Reading a nanobody interface through its substitutions

The starting design is a nanobody modelled against a mostly helical site on a carrier domain-containing protein from Holophagaceae.

Target sequence: MPPKTQDEILQWVRAALKTNFQLDPRSVHLDSNLFTDLGLDSIDEVELAQHMQEFTGRRLAPDDFRVLCTVEDVVLSVQKMLEA

Starting nanobody: QVQLQESGGGLVQPGGSLRLSCAASGSTISDYDMGWYRQDPGKGRELVALITSFGYTGYAGSVKGRFTISRDNAKNTVYLEMSSLKPEDTAVYYCNALLYYGDRYGEEFWGQGTQVTVSS

Folding the sequences together gives this model.
């Protein structure tokens, strides 16, 4: 079953970014901006949201998707999805 | 300090299967993200598959559905099951370990590589 702690969710985020977007996990931090720091575009953000839903087995609410800016936002959203 | 040793490479015909193994020594792999990379001559190493310490797996698009990564922490070993092999899969395959501890990563280790050749 997927991890429950924020540290474990961050580990997943880093693995997913490495696999799907070829990002070095050692350069990915909670305060990293998905766009300006990590270089993702709007198509990449949609793809990331799809991976979040696949990982959790849960739907990402449109309002939560629209406010994703940092890695921490992704971690907190995944945590919310797992707790729902 | 982790030492990694790959095995299971060889010559195989297109459509064939191989199982690569990566045996670790010097430390347990239970806290490591493990991966398989491959390298063509004159190019950089590209990620083939990864498996996190908690069992999440990810695959490069070119191998998805054909390759499976797994770990056996009790045997301190990581595997790559390769099926439906194509000539394009020909490369040196390297095992990788990246120490994960909480919200940080530590040291990274590489094996020496094992050759996989897919040819008639």
């Amino acid at each position: 079953m997927p991890p429950k702690t924020q540290d474990e969710i961050l580990q997943w985020v880093r693995a997913a970014l490495k696999t799907n977007f070829q990002l070095d996990p050692r350069s990915v931090h909670l305060d990293s901006n998905l766009f300006t720091d990590l270089g993702l575009d709007s198509i990449d953000e949609v793809e990331l949201a799809q991976h979040m839903q696949e990982f959790t087995g849960r739907r990402l609410a449109p309002d939560d998707f629209r406010v994703l800016c940092t890695v921490e936002d992704v971690v907190l959203s995944v945590q919310k999805m797992l707790e729902a | 300090q982790v030492q990694l040793q790959e095995s299971g490479g060889g010559l195989v015909q297109p459509g064939g299967s191989l199982r690569l193994s990566c045996a670790a020594s010097g430390s347990t792999i239970s806290d490591y993200d493990m991966g398989w990379y491959r390298q063509d001559p004159g190019k950089g190493r590209e990620l083939v598959a990864l498996i996190t310490s908690f069992g999440y797996t990810g695959y490069a698009g070119s191998v998805k559905g054909r390759f499976t990564i797994s770990r056996d922490n009790a045997k301190n070993t990581v595997y790559l099951e390769m099926s439906s092999l194509k000539p394009e899969d020909t490369a040196v395959y390297y095992c990788n370990a990246l120490l994960y501890y909480g919200d940080r990563y530590g040291e990274e280790f590489w094996g020496q590589g094992t050759q996989v050749t897919v040819s008639s």

Numbering runs sequentially along each chain, with no antibody scheme. The binder's CDR2 loop rests on the target around Q11, W12, A15 and F55, CDR3 reaches toward the target's R14, P25 and R26, and two framework residues meet its K18. All structures and outcomes here come from prediction, and none from experiment. Each variant is compared with the baseline, the best design so far.

What happens with S53Q/Y56S? In CDR2, S53 hydrogen-bonds to the target's Q11, and Y56 lies against its W12, A15 and F55. The variant scores far below the baseline and has no reliable predicted placement. Losing a ring from a hydrophobic patch may be costly, but the longer glutamine could also be responsible.

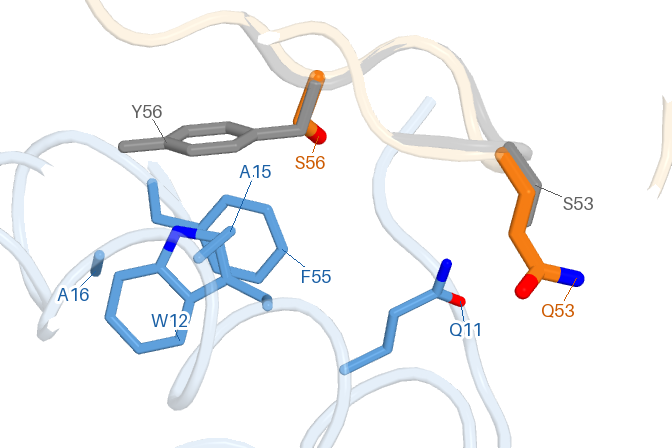
S53Q/Y56S laid onto the earlier pose, with old side chains gray, new ones orange and target residues blue, including Q11, W12 and F55. These views use one predicted model apiece and draw its polar contacts as dashes; a bond that most other predictions lack is treated as absent in the text.

How about Y56L/N96Y? Leucine replaces the same ring beside the target's W12 and F55, while N96, at the base of CDR3, has no lasting target contact. This also scores far below the baseline, with an uncertain pose. Leucine may cover the patch poorly, or the added tyrosine may crowd the loop's base.

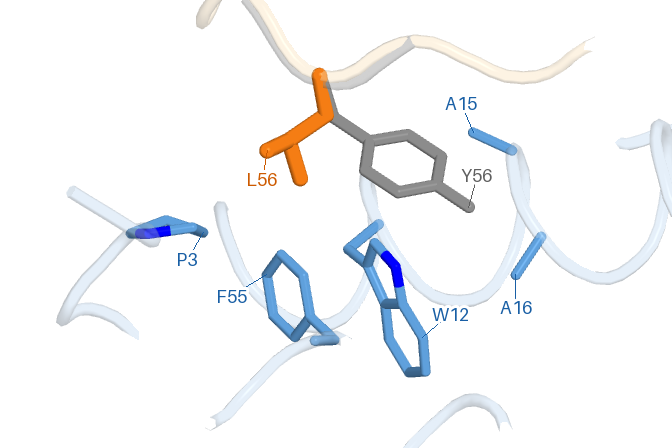
Y56L laid onto the earlier pose, near target W12, A15 and F55.

What does N96Q/Y105T do? It lengthens N96 and shrinks Y105, which leans on the target's R14, P25 and R26 from CDR3. The pair scores far above the baseline and replaces it. Of those three, T105 keeps only R26, and Q96 stays off the target. The binder's Y100 moves from the target's D7 and Q11 to R14, and its F54 gains the target's E8. The interface seems to settle differently, though either substitution could be the cause.

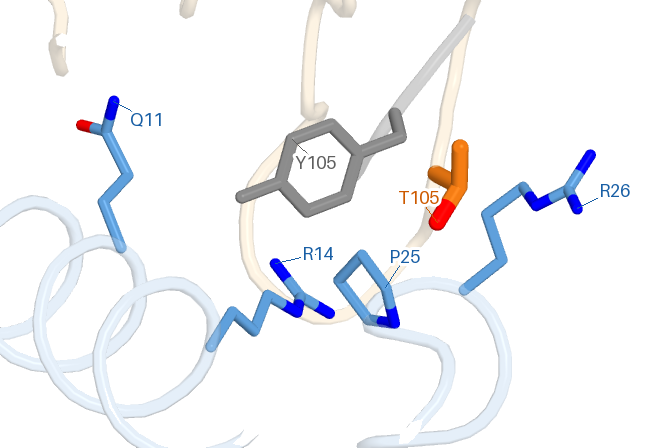
Y105T beside target R14, P25 and R26.

What comes of L50Q/G55N in CDR2? L50 touches the target's A15 and K18, while the binder's G55 makes no regular contact. The result scores far below the baseline. Q50 adds hydrogen bonds to the target's T19 and A15 backbone, but the binder loses contacts with P3, Q11 and R26. New hydrogen bonds need not pay for disruption elsewhere, and the loop may also miss glycine's flexibility.

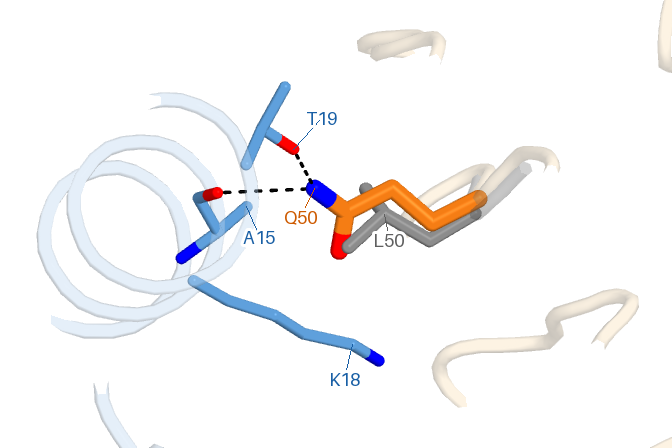
L50Q beside target A15, K18 and T19.

And Y100E/D103W in CDR3? Y100 rests against the target's R14, while D103 nestles by H29 and L30 and hydrogen-bonds to all three, with backbone atoms involved. The variant scores far below the baseline, and its placement is unreliable. Tryptophan may be too bulky for that close fit, or glutamate a poor stand-in for a ring.

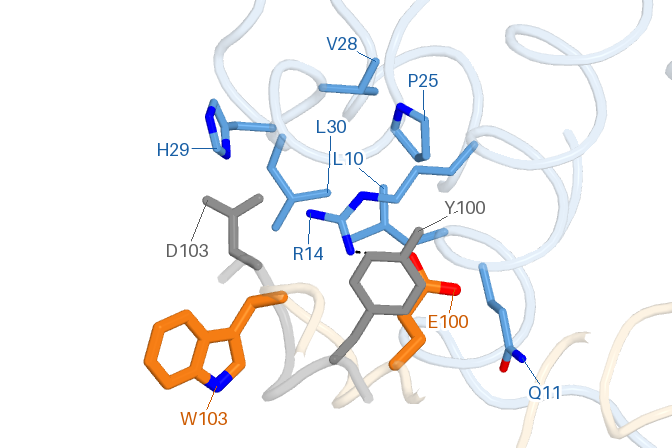
Y100E/D103W with target R14, H29 and L30.

What if T105Y restores the tyrosine? T105 currently touches the target's R26. The variant scores level with the baseline, which stays. Y105 touches R26 too, so either residue serves here. Since this variant differs from the start only by N96Q, that substitution appears to explain the earlier gain, perhaps by shaping CDR3 from its base.

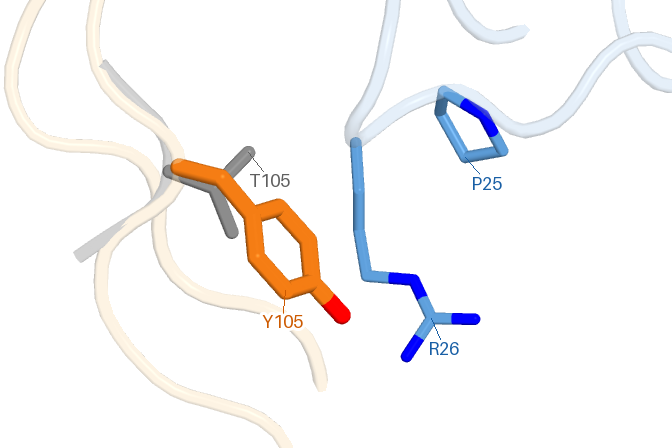
T105Y beside target P25 and R26.

How does F54Y/T105Y fare? Alongside that same swap next to the target's R26, it adds a hydroxyl to F54, the CDR2 ring lying among the target's P3, E8, Q11, W12 and F55. It scores far below the baseline. Y54 keeps only E8 and Q11. As T105Y alone is neutral, the likely culprit is a hydroxyl that pulls the ring away from its nonpolar neighbors.

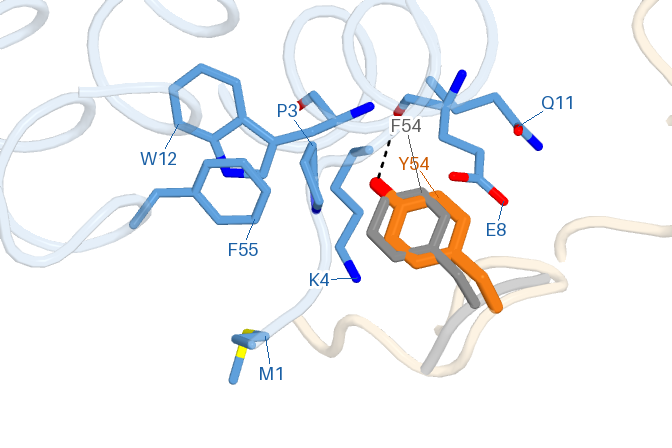
F54Y among target P3, E8, Q11, W12 and F55.

What about F54M alone? It puts a flexible hydrophobic chain where the ring meets those same target residues. The variant scores far below the baseline, and the prediction settles on no dependable pose. Hydrophobicity apparently is not enough, and the ring's flat, rigid shape may matter.

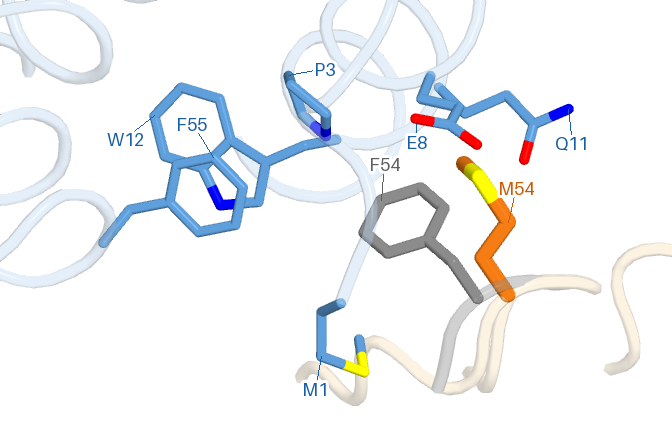
F54M with target P3, Q11, W12 and F55.

Where does Y100Q/G102I lead? Both CDR3 residues meet the target's R14, Y100 by its side chain and G102 through a backbone hydrogen bond. This scores far below the baseline. The binder shifts, neither new residue holds a contact, and its F54 leaves the target's P3 and F55. Removing the ring or putting a branched residue in place of glycine could each unseat the loop.

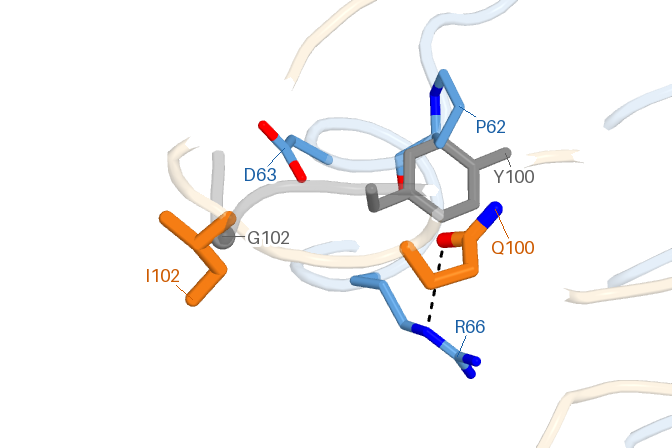
Y100Q/G102I with the earlier binder laid onto the variant's pose, near target P62, D63 and R66.

What is the effect of Y100F/T105Y? Y100, against the target's R14, loses its hydroxyl, and T105, against R26, becomes tyrosine. The variant scores above the baseline and is carried forward. F100 spans the target's R14, P25 and R26, Y105 keeps R26, and the binder's L98 now reaches P25. Given that T105Y is neutral alone, Y100F probably supplies the gain, its nonpolar ring suiting the proline and the arginines' hydrocarbon stems.

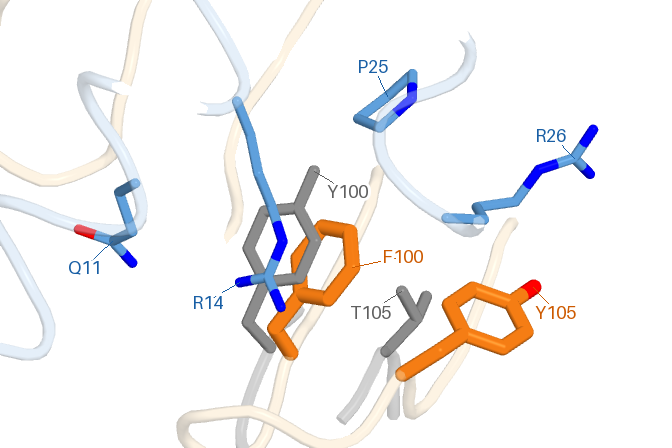
Y100F/T105Y with target R14, P25 and R26.

Does S53T/G106A change anything? S53 hydrogen-bonds to the target's Q11, and G106 in CDR3 has no consistent contact. The variant scores about even with the baseline and is not kept. T53 preserves the bond. A106 touches the target's R26, and the binder's R104 forms a salt bridge with the target's D31, but F100 and Y105 let go of R26 and G102 loses its bond to R14. Gains and losses seem to cancel.

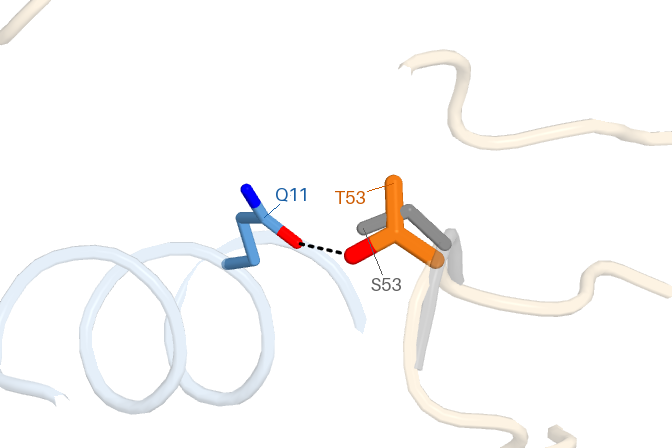
S53T beside target Q11.

What follows from D33E? In CDR1, D33 now only grazes the target's Q11. The variant scores above the baseline and takes its place. E33 forms a salt bridge with the target's K18, which the binder's Y37 now hydrogen-bonds, while T52 and the S53 backbone engage the target's Q11. Some nonpolar contact with K18 and A15 goes, but one extra methylene seems to bring the acid within reach of the lysine.

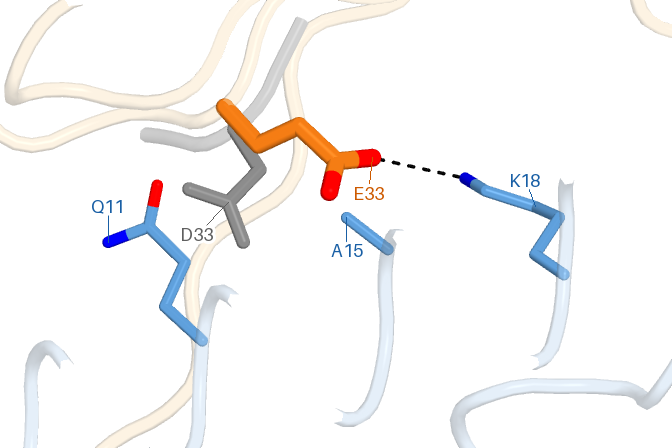
D33E near target Q11, A15 and K18.

How does F54V compare? It places a small branched residue where the ring touches the target's P3, E8, Q11, W12 and F55. It scores far below the baseline. V54 retains E8 and Q11, with a backbone hydrogen bond to the latter, but seems too short to reach the hydrophobic residues. The binder's D103 also loses its salt bridge with the target's R14.

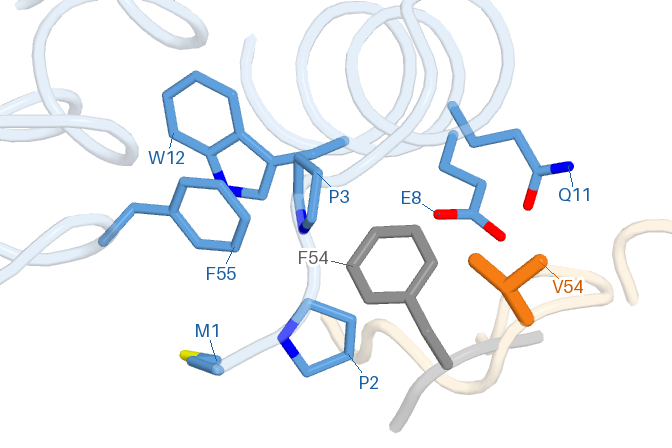
F54V with target P3, E8, Q11, W12 and F55.

And F54L/Y59P, both in CDR2? Leucine takes the ring's place by the target's W12 and F55, and proline replaces Y59, which just brushes the target's T19. The pair scores far below the baseline. L54 touches only the target's E8, and P59 makes no lasting contact. Leucine probably fits poorly, though proline may also distort the backbone.

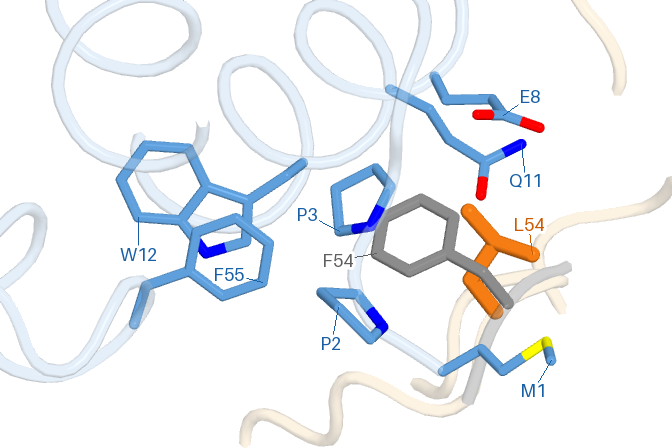
F54L with target E8, W12 and F55.

What does Y105F do? It removes the hydroxyl from the ring resting on the target's R26. The variant scores far below the baseline. F105 spreads across the target's R14, R26 and H29, while the binder's G102 loses its bond to R14, and T52 and the S53 backbone lose Q11. Tyrosine and threonine both carry a hydroxyl, so some polarity may help here, but the contacts do not readily explain so large a drop.

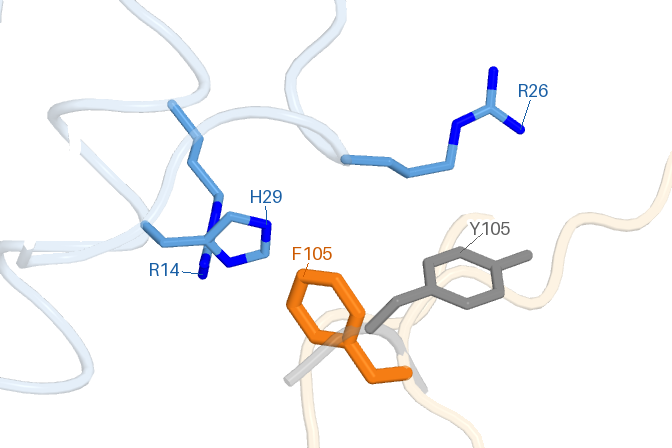
Y105F beside target R14, R26 and H29.

What happens under F54W/D103N? The ring among the target's P3, W12 and F55 grows, and D103, salt-bridged to the target's R14, loses its charge. This scores far below the baseline. W54 reaches E8, W12 and F55 and hydrogen-bonds to Q11, but misses P3. N103 keeps the contacts with H29 and L30 and the backbone bond to R14, without the salt bridge. Either loss could matter.

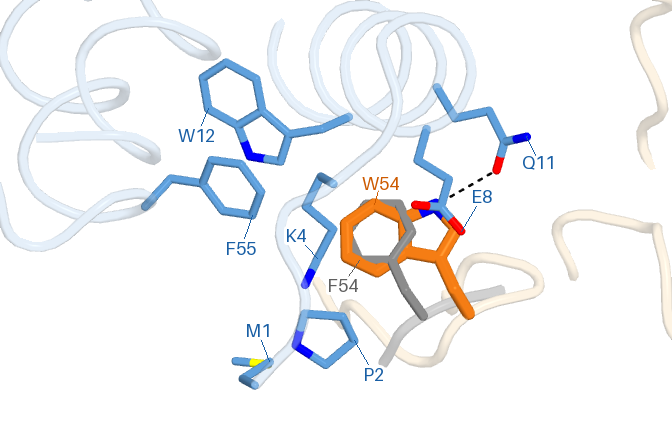
F54W with target E8, Q11, W12 and F55.

How about L50I/F54H? L50 touches the target's A15, and F54 still lies among its P3, E8, Q11, W12 and F55. The variant scores far below the baseline. I50 extends to the target's K18 and T19, whereas H54 keeps only E8 and a hydrogen bond to Q11. The D103 salt bridge to the target's R14 also disappears. A polar ring likely suits this patch poorly, although isoleucine may share the blame.

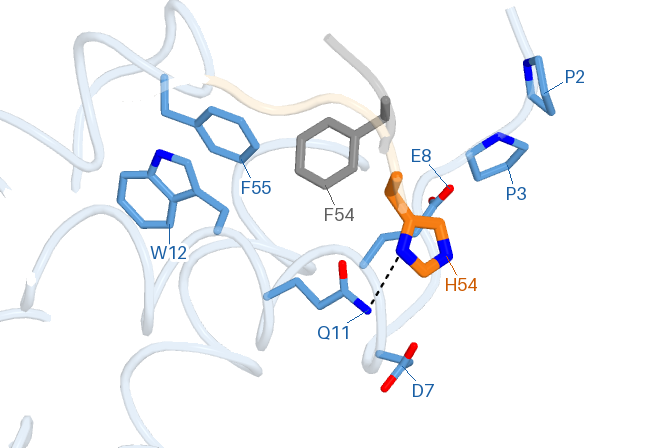
F54H with target P3, E8, Q11, W12 and F55.

The best design overall carries D33E/N96Q/Y100F, with tyrosine back at 105. It scores far above the start, and its interface is predicted with confidence.

Final nanobody: QVQLQESGGGLVQPGGSLRLSCAASGSTISDYEMGWYRQDPGKGRELVALITSFGYTGYAGSVKGRFTISRDNAKNTVYLEMSSLKPEDTAVYYCQALLFYGDRYGEEFWGQGTQVTVSS

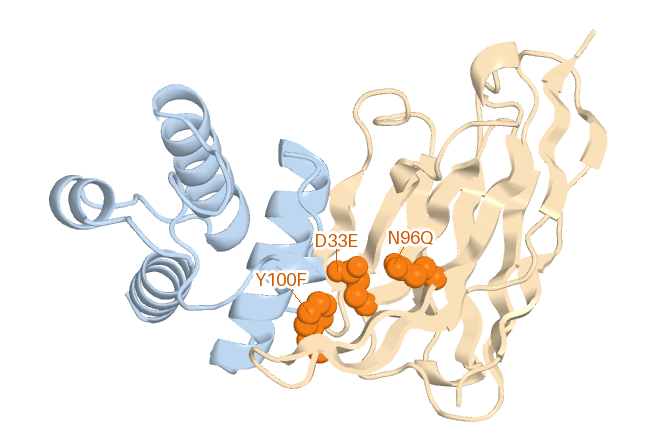
The final complex, with the target pale blue, the binder pale orange and side chains that differ from the start as orange spheres.

The predictions favor phenylalanine at binder position 54, against the target's P3, W12 and F55, with Y56 alongside. Every variant replacing F54 scores far lower, and each with a reliable pose loses P3. They also favor a nonpolar ring at 100 across the target's R14, P25 and R26, glutamate at 33 to reach K18, and glutamine at 96, which seems to act indirectly. Serine or threonine at 53 supplies a hydrogen bond to the target's Q11. The binder's G102 and D103 hold the target's R14, D103 also meets H29 and L30, and E108 pairs with R26.

The predictions disfavor phenylalanine at 105, where tyrosine or threonine serves. Replacing L50, Y56, G102 or D103 also looks risky, though each is tested only alongside another substitution. Above all, they argue against buying new contacts at the expense of the fit around F54 or the grip of CDR3 on the target's R14.